The target was Profilin-5.

Target sequence: MSWQAYVDDHLLCDIEGQHLSAAAIVGHDGSVWAQSENFPELKPEEVAGMIKDFDEPGTLAPTGLFVGGTKYMVIQGEPGVVIRGKKGTGGITIKKTGMSLIIGIYDEPMTPGQCNMVVERLGDYLIEQGF

Starting nanobody, numbered sequentially along the chain: QVQLVESGGGLVQAGGSLRLSCAASGFTVSDNLMGWYRQAPGKQRELVAAIPPSGSTAYADFVKGRFTISRGNAKNTVYLQMNSLSVEDTAVYYCATLEADRGSNSFIMYWGQGTQVTVSS

The two are predicted to dock like this:
Amino acid sequence: MSWQAYVDDHLLCDIEGQHLSAAAIVGHDGSVWAQSENFPELKPEEVAGMIKDFDEPGTLAPTGLFVGGTKYMVIQGEPGVVIRGKKGTGGITIKKTGMSLIIGIYDEPMTPGQCNMVVERLGDYLIEQGF
Amino acid sequence: QVQLVESGGGLVQAGGSLRLSCAASGFTVSDNLMGWYRQAPGKQRELVAAIPPSGSTAYADFVKGRFTISRGNAKNTVYLQMNSLSVEDTAVYYCATLEADRGSNSFIMYWGQGTQVTVSS
């Protein structure tokens, strides 16, 4: 099973009739393990910013979270573990594991809670296996 | 069908080295998260080292730079070079890969049968 199947089957899956708009699994160095076809191209500085905020929580809040050049307002996350962002009626959840970042982007009618659930359950599983 | 076959274990003196191999079939090792785990008698199985598709390796804290995970993509094989071995490294070493279960929102680990590493003082 390739990492692409984790994106296609476990991140882009149907949750109460809804789906993430885009999803990816990337290494802490910014290398893409797998992504949806419509996932924006991450810039090295964007990934570095995410990692810095995980290491020093709150560093993205003054300037915003940028993903593929798109700015998200940083909202309440889980320091060192989850970064959450909002843009209009949509948003983004980023879950850090020992080796990866799991990223889900949603738009209405999907709720932030549905996005968090999909992204964080894969992240929790990887953490449980030591990844 | 996914198969993982470990080899290269054995008896070695403390301070010695061993190279473990994991031959994989039914999937491509470079497309998957591959890991080495170990289990000592009476203990839980624990991650030793991992190599994701990107090639950015990770190690458990107890490794302390003594082990190196690598892969030979042409041979569809994952390796664990183990140096400076001590008695505490005695365990069965398992190769593993992670597979998503499409039908149940769960994930499946595929395991080899393991190879015994015994370190004597």

All structures and binding effects described here were computed, and would need confirming by experiment.

## Design 1: P53V

The P53V change in the binder's CDR2 seemed to hurt predicted binding. Proline had rested against target W3, but the valine variant could not be placed on the target with confidence, so its contacts offered no explanation. The starting nanobody remained the parent sequence, the best design so far.

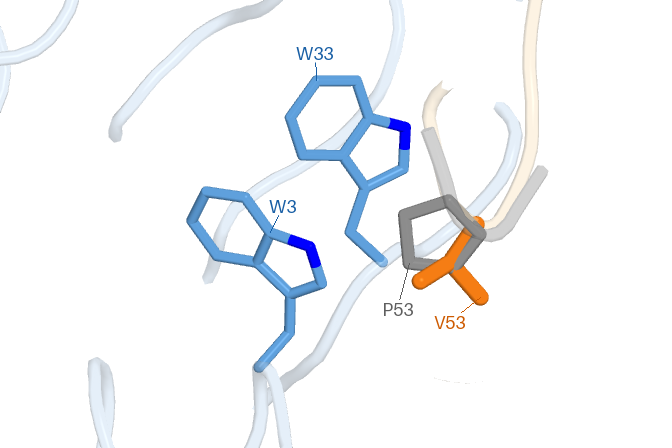
P53V laid onto the earlier design's pose, with the old side chain gray, the new one orange, and target W3 and W33 blue. The close-ups each come from a single predicted structure, whose polar contacts are dashed; the text counts only contacts that most of the models share.

## Design 2: P52S

The binder bearing P52S was predicted to engage the target more tightly than the parent sequence did. Serine lay against target W33 as proline had, and binder D31 gained a contact with target S2. Removing a rigid proline may have let CDR2 settle more comfortably. The replacement was kept.

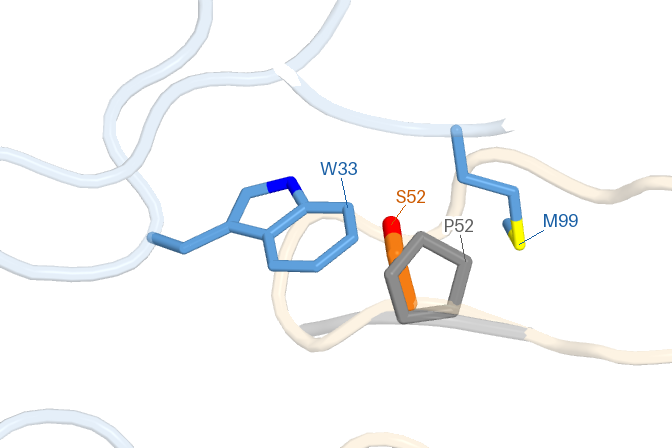
P52S beside target W33 and M99.

## Design 3: P53L

Per the model, P53L probably enhanced recognition of the target, and by a large margin. Leucine touched target W3 and W33, as proline did in the parent sequence. Binder S54 gained a hydrogen bond to target D29, while binder D31 lost its contacts with target S2 and W3, and binder L98 left target W3. Leucine suits tryptophan's broad nonpolar face, but these contacts did not explain so large a gain. L53 was carried forward.

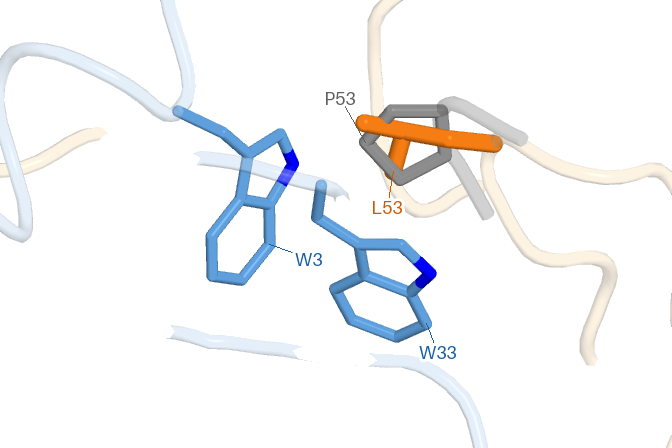
P53L with target W3 and W33.

## Design 4: A58K, E99G, A100L, N105R

Together, A58K, E99G, A100L and N105R seemed to help predicted binding. In CDR2, K58 kept the contact with target M99 and added a hydrogen bond to the backbone of target G130. In CDR3, G99 gave up target M1 but retained a backbone hydrogen bond to target Y6, and the larger L100 covered target A5 as well as Y6. R105, like the asparagine before it, only grazed the target.

Elsewhere, binder V2 and F27 met target M1 and binder F107 met target R121, while binder S54 lost its bond to target D29. No single replacement could be credited, and all four entered the parent sequence.

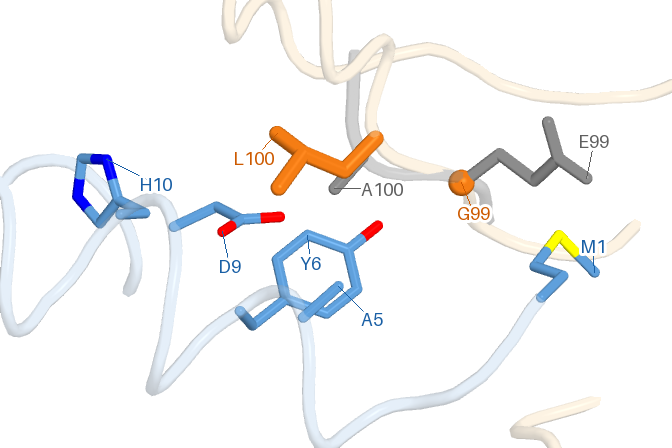
A100L and E99G near target M1, A5, Y6, D9 and H10.

## Design 5: T57W

With T57W, the binder was expected to hold the target about as tightly as the parent sequence did. Both side chains at this CDR2 position merely brushed target M99, so the large ring apparently found little surface to cover. T57 stayed.

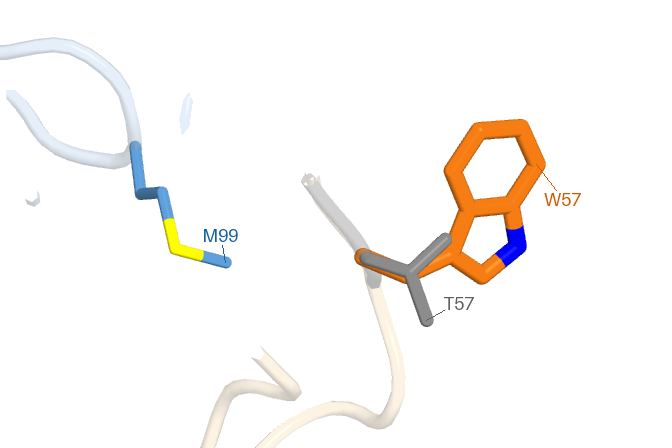
T57W next to target M99.

## Design 6: T97I

According to the model, T97I probably impaired recognition. Isoleucine at this CDR3 position pressed against target M1, which threonine had scarcely reached, and binder L98 gained a backbone hydrogen bond to target Y6. However, binder F27 lost its own contact with target M1, so the new packing may have displaced a more useful interaction. The replacement was dropped.

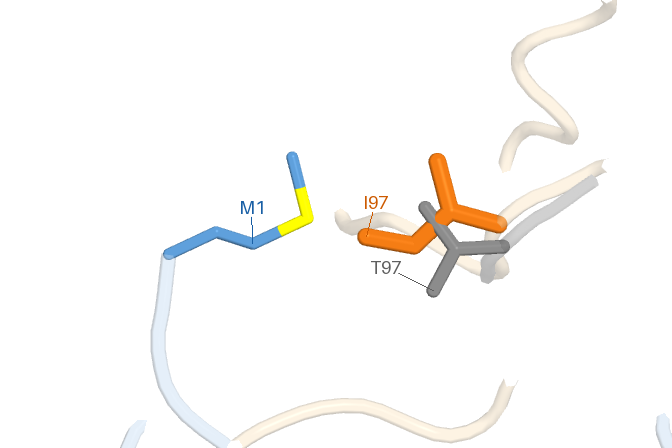
T97I beside target M1.

## Design 7: L53P

The L53P change seemed to do little to predicted binding. The restored proline lay against target W3 and W33 just as leucine had. Leucine's large advantage in design 3 may therefore have depended on the surrounding sequence, which had since changed, though the contacts did not show how. The parent sequence kept L53.

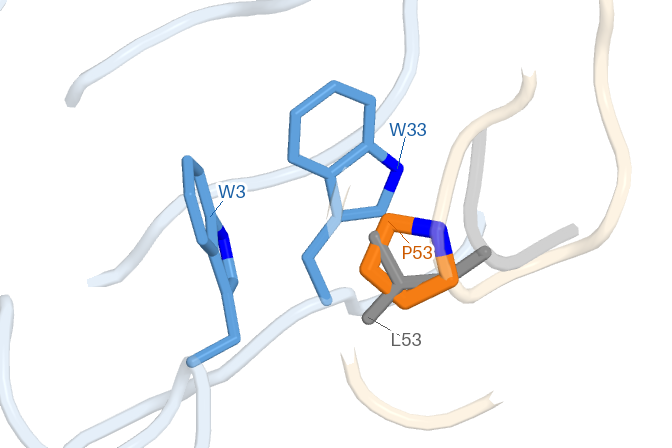
L53P with target W3 and W33.

## Design 8: F27N, L33I, L53E, R105G

The binder bearing F27N, L33I, L53E and R105G was predicted to engage the target far less tightly than the parent sequence did. In CDR1, N27 lost the contact with target M1, and I33 kept target W3, W33 and F131 but lost M99. E53 left target W33 and only skimmed W3, while G105 lost arginine's faint contacts. Binder V2 and Y110 also parted from target M1, although binder L100 reached it.

The loss of nonpolar packing, with a charge placed beside the tryptophans, was a plausible cause, but the individual effects could not be separated. None of the four was kept.

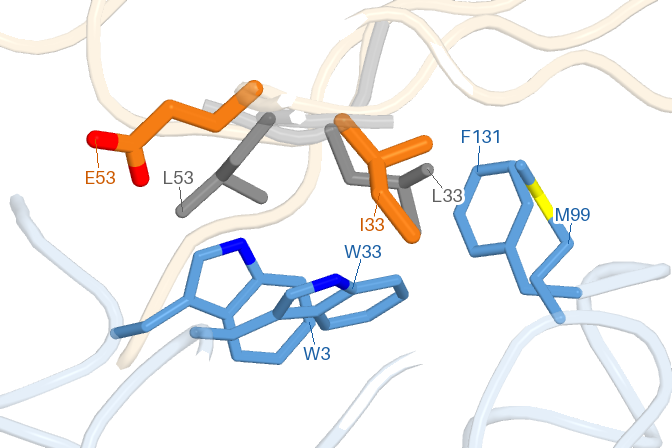
L33I and L53E among target W3, W33, M99 and F131.

## Design 9: L33F, K58L, R105S, F107Y

Per the model, combining L33F, K58L, R105S and F107Y probably impaired recognition severely. F33 retained leucine's partners, and S105 remained marginal. L58 still touched target M99, but had no amino group to bond with the backbone of target G130. Y107 gained a hydrogen bond to target H10 and lost contact with R121.

Binder L100 also reached target H10, but binder V2 left target M1, binder A50 left target M99, and binder S54 lost its bond to target S31. These scattered losses may have outweighed the gains. The parent sequence was unchanged.

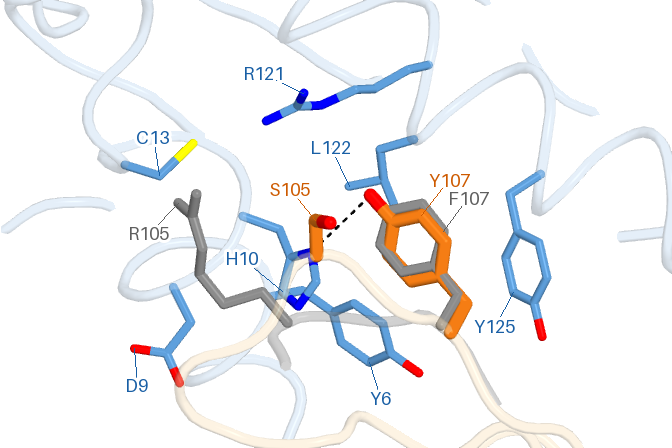
F107Y and R105S near target Y6, D9, H10, R121 and Y125.

## Design 10: K58D

The K58D change appeared to hurt computed binding. Aspartate kept the contact with target M99 but lost the hydrogen bond to the backbone of target G130. Binder S54 and S56 gained bonds to target D29, while binder V2 left target M1. A short acidic side chain has neither lysine's reach nor its ability to donate a hydrogen bond, which may explain the decline. K58 stayed.

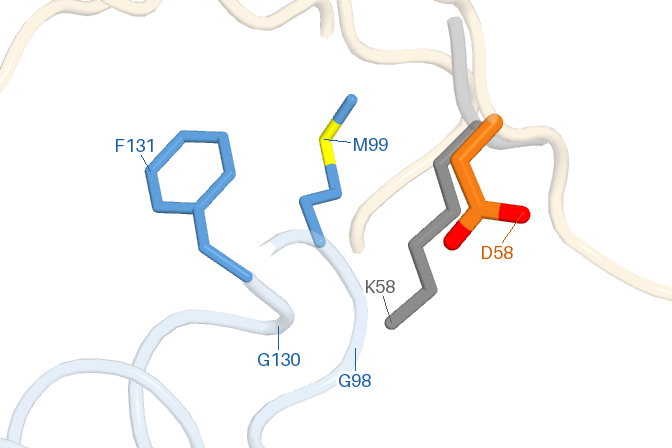
K58D beside target G98, M99, G130 and F131.

## Design 11: L98A

The binder carrying L98A was modelled as gripping the target more tightly than the parent sequence did. Leucine at this CDR3 position had touched target W3, Y6, Y125, L126 and F131, whereas alanine reached only F131. In exchange, binder M109 gained a backbone hydrogen bond to target Y125, and target D9 and D29 gained a contact with binder L100 and a bond with binder S54, respectively.

Leucine may have crowded this aromatic patch and kept its neighbours from seating well. A98 joined the parent sequence.

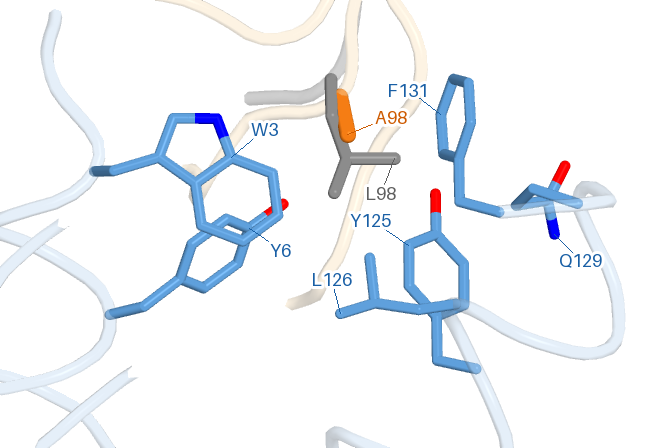
L98A among target W3, Y6, Y125, L126 and F131.

## Design 12: S54L

In the model, S54L probably weakened recognition. Serine in CDR2 had formed hydrogen bonds with target D29 and S31. Leucine, lacking a hydroxyl, traded them for packing against target S31 and W33, apparently a poor exchange at this polar loop. S54 was retained.

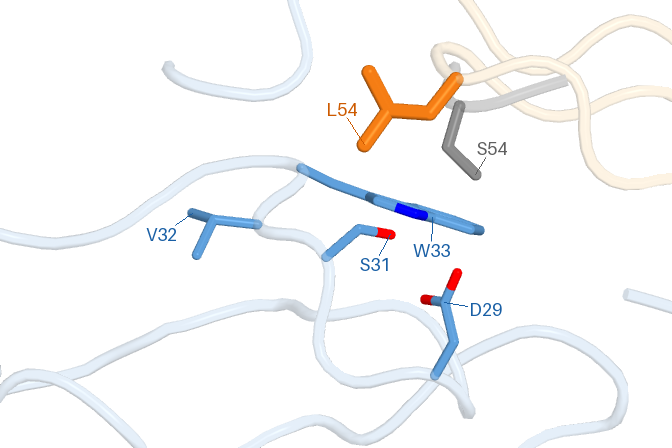
S54L near target D29, S31, V32 and W33.

## Design 13: S52V, S54Y, L100I, R105K

As a group, S52V, S54Y, L100I and R105K seemed to hurt predicted binding badly. V52 added a contact with target M99, I100 added target H10, and K105 formed a salt bridge with target D9. Against this, Y54 rested on target S31 without either of serine's hydrogen bonds, binder L33 left target M99, and binder A98 left target F131. The lost bonds echoed design 12, although S54Y was not tested alone. The set was discarded.

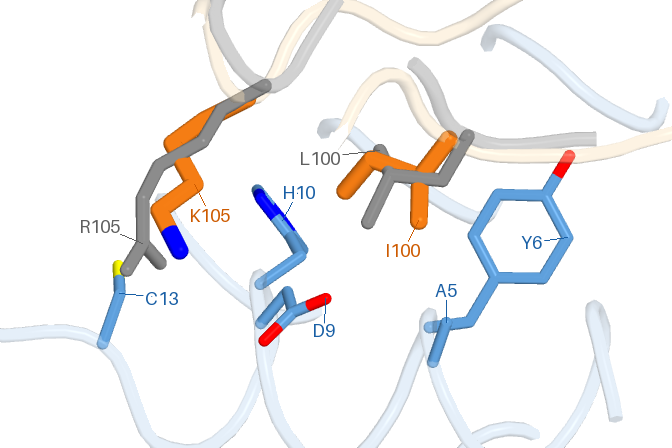
L100I and R105K along target A5, Y6, D9, H10 and C13.

## Design 14: L100I

The binder bearing only L100I was predicted to engage the target about as tightly as the parent sequence did. Both isomers covered A5, Y6 and D9 on the target's first helix, suggesting that either branching pattern fitted. L100I by itself was thus unlikely to explain the previous result. L100 stayed.

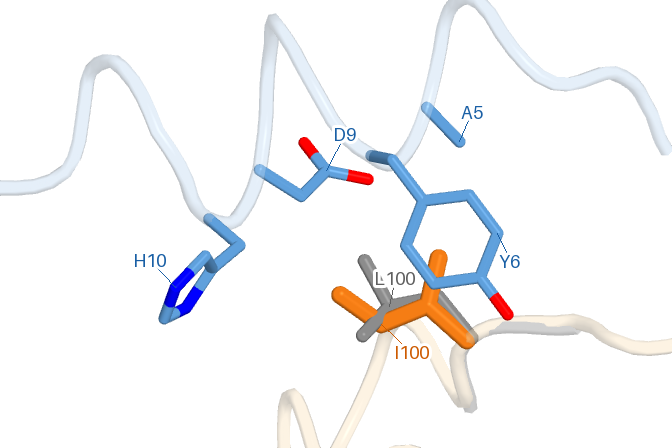
L100I beside target A5, Y6, D9 and H10.

## Design 15: N32M

Per the model, N32M probably left recognition intact. Methionine in CDR1 settled against target M1, S2 and W3, which asparagine had only grazed. Closer packing at this possibly mobile end of the target chain brought no evident benefit, and N32 was retained.

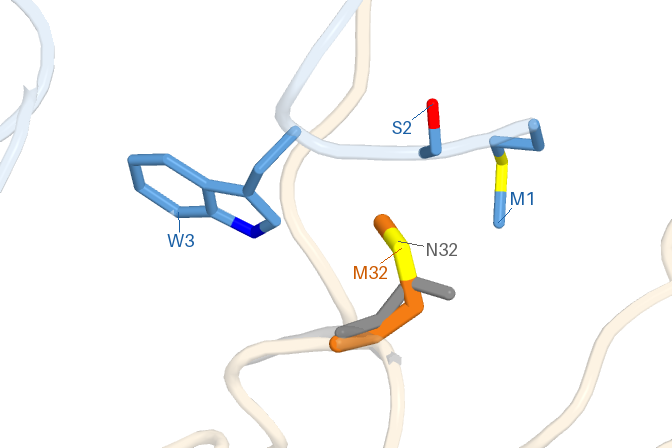
N32M with target M1, S2 and W3.

## Design 16: F107R

The F107R change seemed to damage predicted binding greatly. Phenylalanine in CDR3 had nestled among target Y6, H10, R121, L122 and Y125, bridging two helices. Arginine kept only target H10 and Y125, and although it hydrogen-bonded to H10, it brought a positive charge close to target R121. Lost packing and repulsion probably both contributed. F107 stayed.

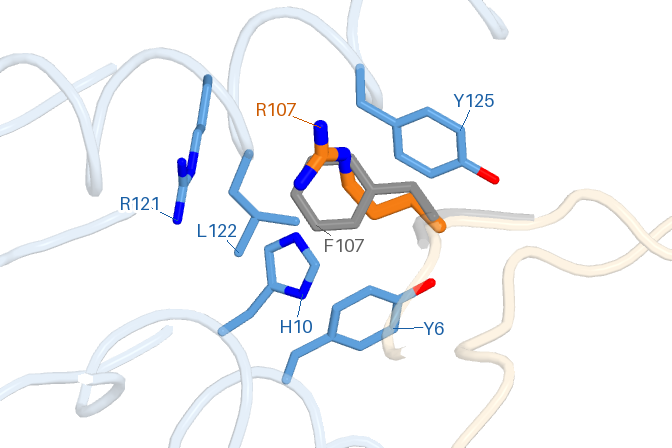
F107R among target Y6, H10, R121, L122 and Y125.

## The resulting binder

Design 11 was the best overall, with far better predicted binding than the starting nanobody and a confidently modelled interface. It carried P52S, P53L, A58K, L98A, E99G, A100L and N105R.

Final sequence: QVQLVESGGGLVQAGGSLRLSCAASGFTVSDNLMGWYRQAPGKQRELVAAISLSGSTKYADFVKGRFTISRGNAKNTVYLQMNSLSVEDTAVYYCATAGLDRGSRSFIMYWGQGTQVTVSS

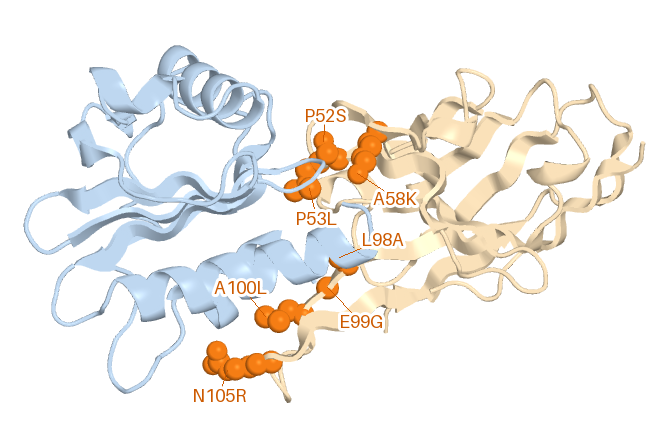
The whole final complex, with the target pale blue, the binder pale orange, and side chains that differ from the start as orange spheres.

## What the predictions favored

On the target's helices, the predictions favored phenylalanine at binder position 107, leucine or isoleucine at 100, and a small side chain at 98. The backbone of CDR3 supplied hydrogen bonds to target Y6 and Y125, and binder R102 paired with target D9.

Around target W3, W33, M99 and F131, the favored surface was mostly nonpolar, including binder L33, A50 and L53, although proline served about as well at 53 in a later background. Serine was preferred to proline at binder position 52. Nearby, the predictions favored a small hydroxyl side chain at 54 for target D29 and S31, and a long hydrogen-bond donor, lysine, at 58 for the backbone of target G130.

The predictions argued against a positive charge at binder position 107, an acid at 58, bulk at 54 and isoleucine at 97, and less certainly against valine or glutamate at 53. Larger side chains at 32 and 57 offered no clear gain. Added contacts were often not enough to improve predicted binding, especially when existing hydrogen bonds or packing were lost in return.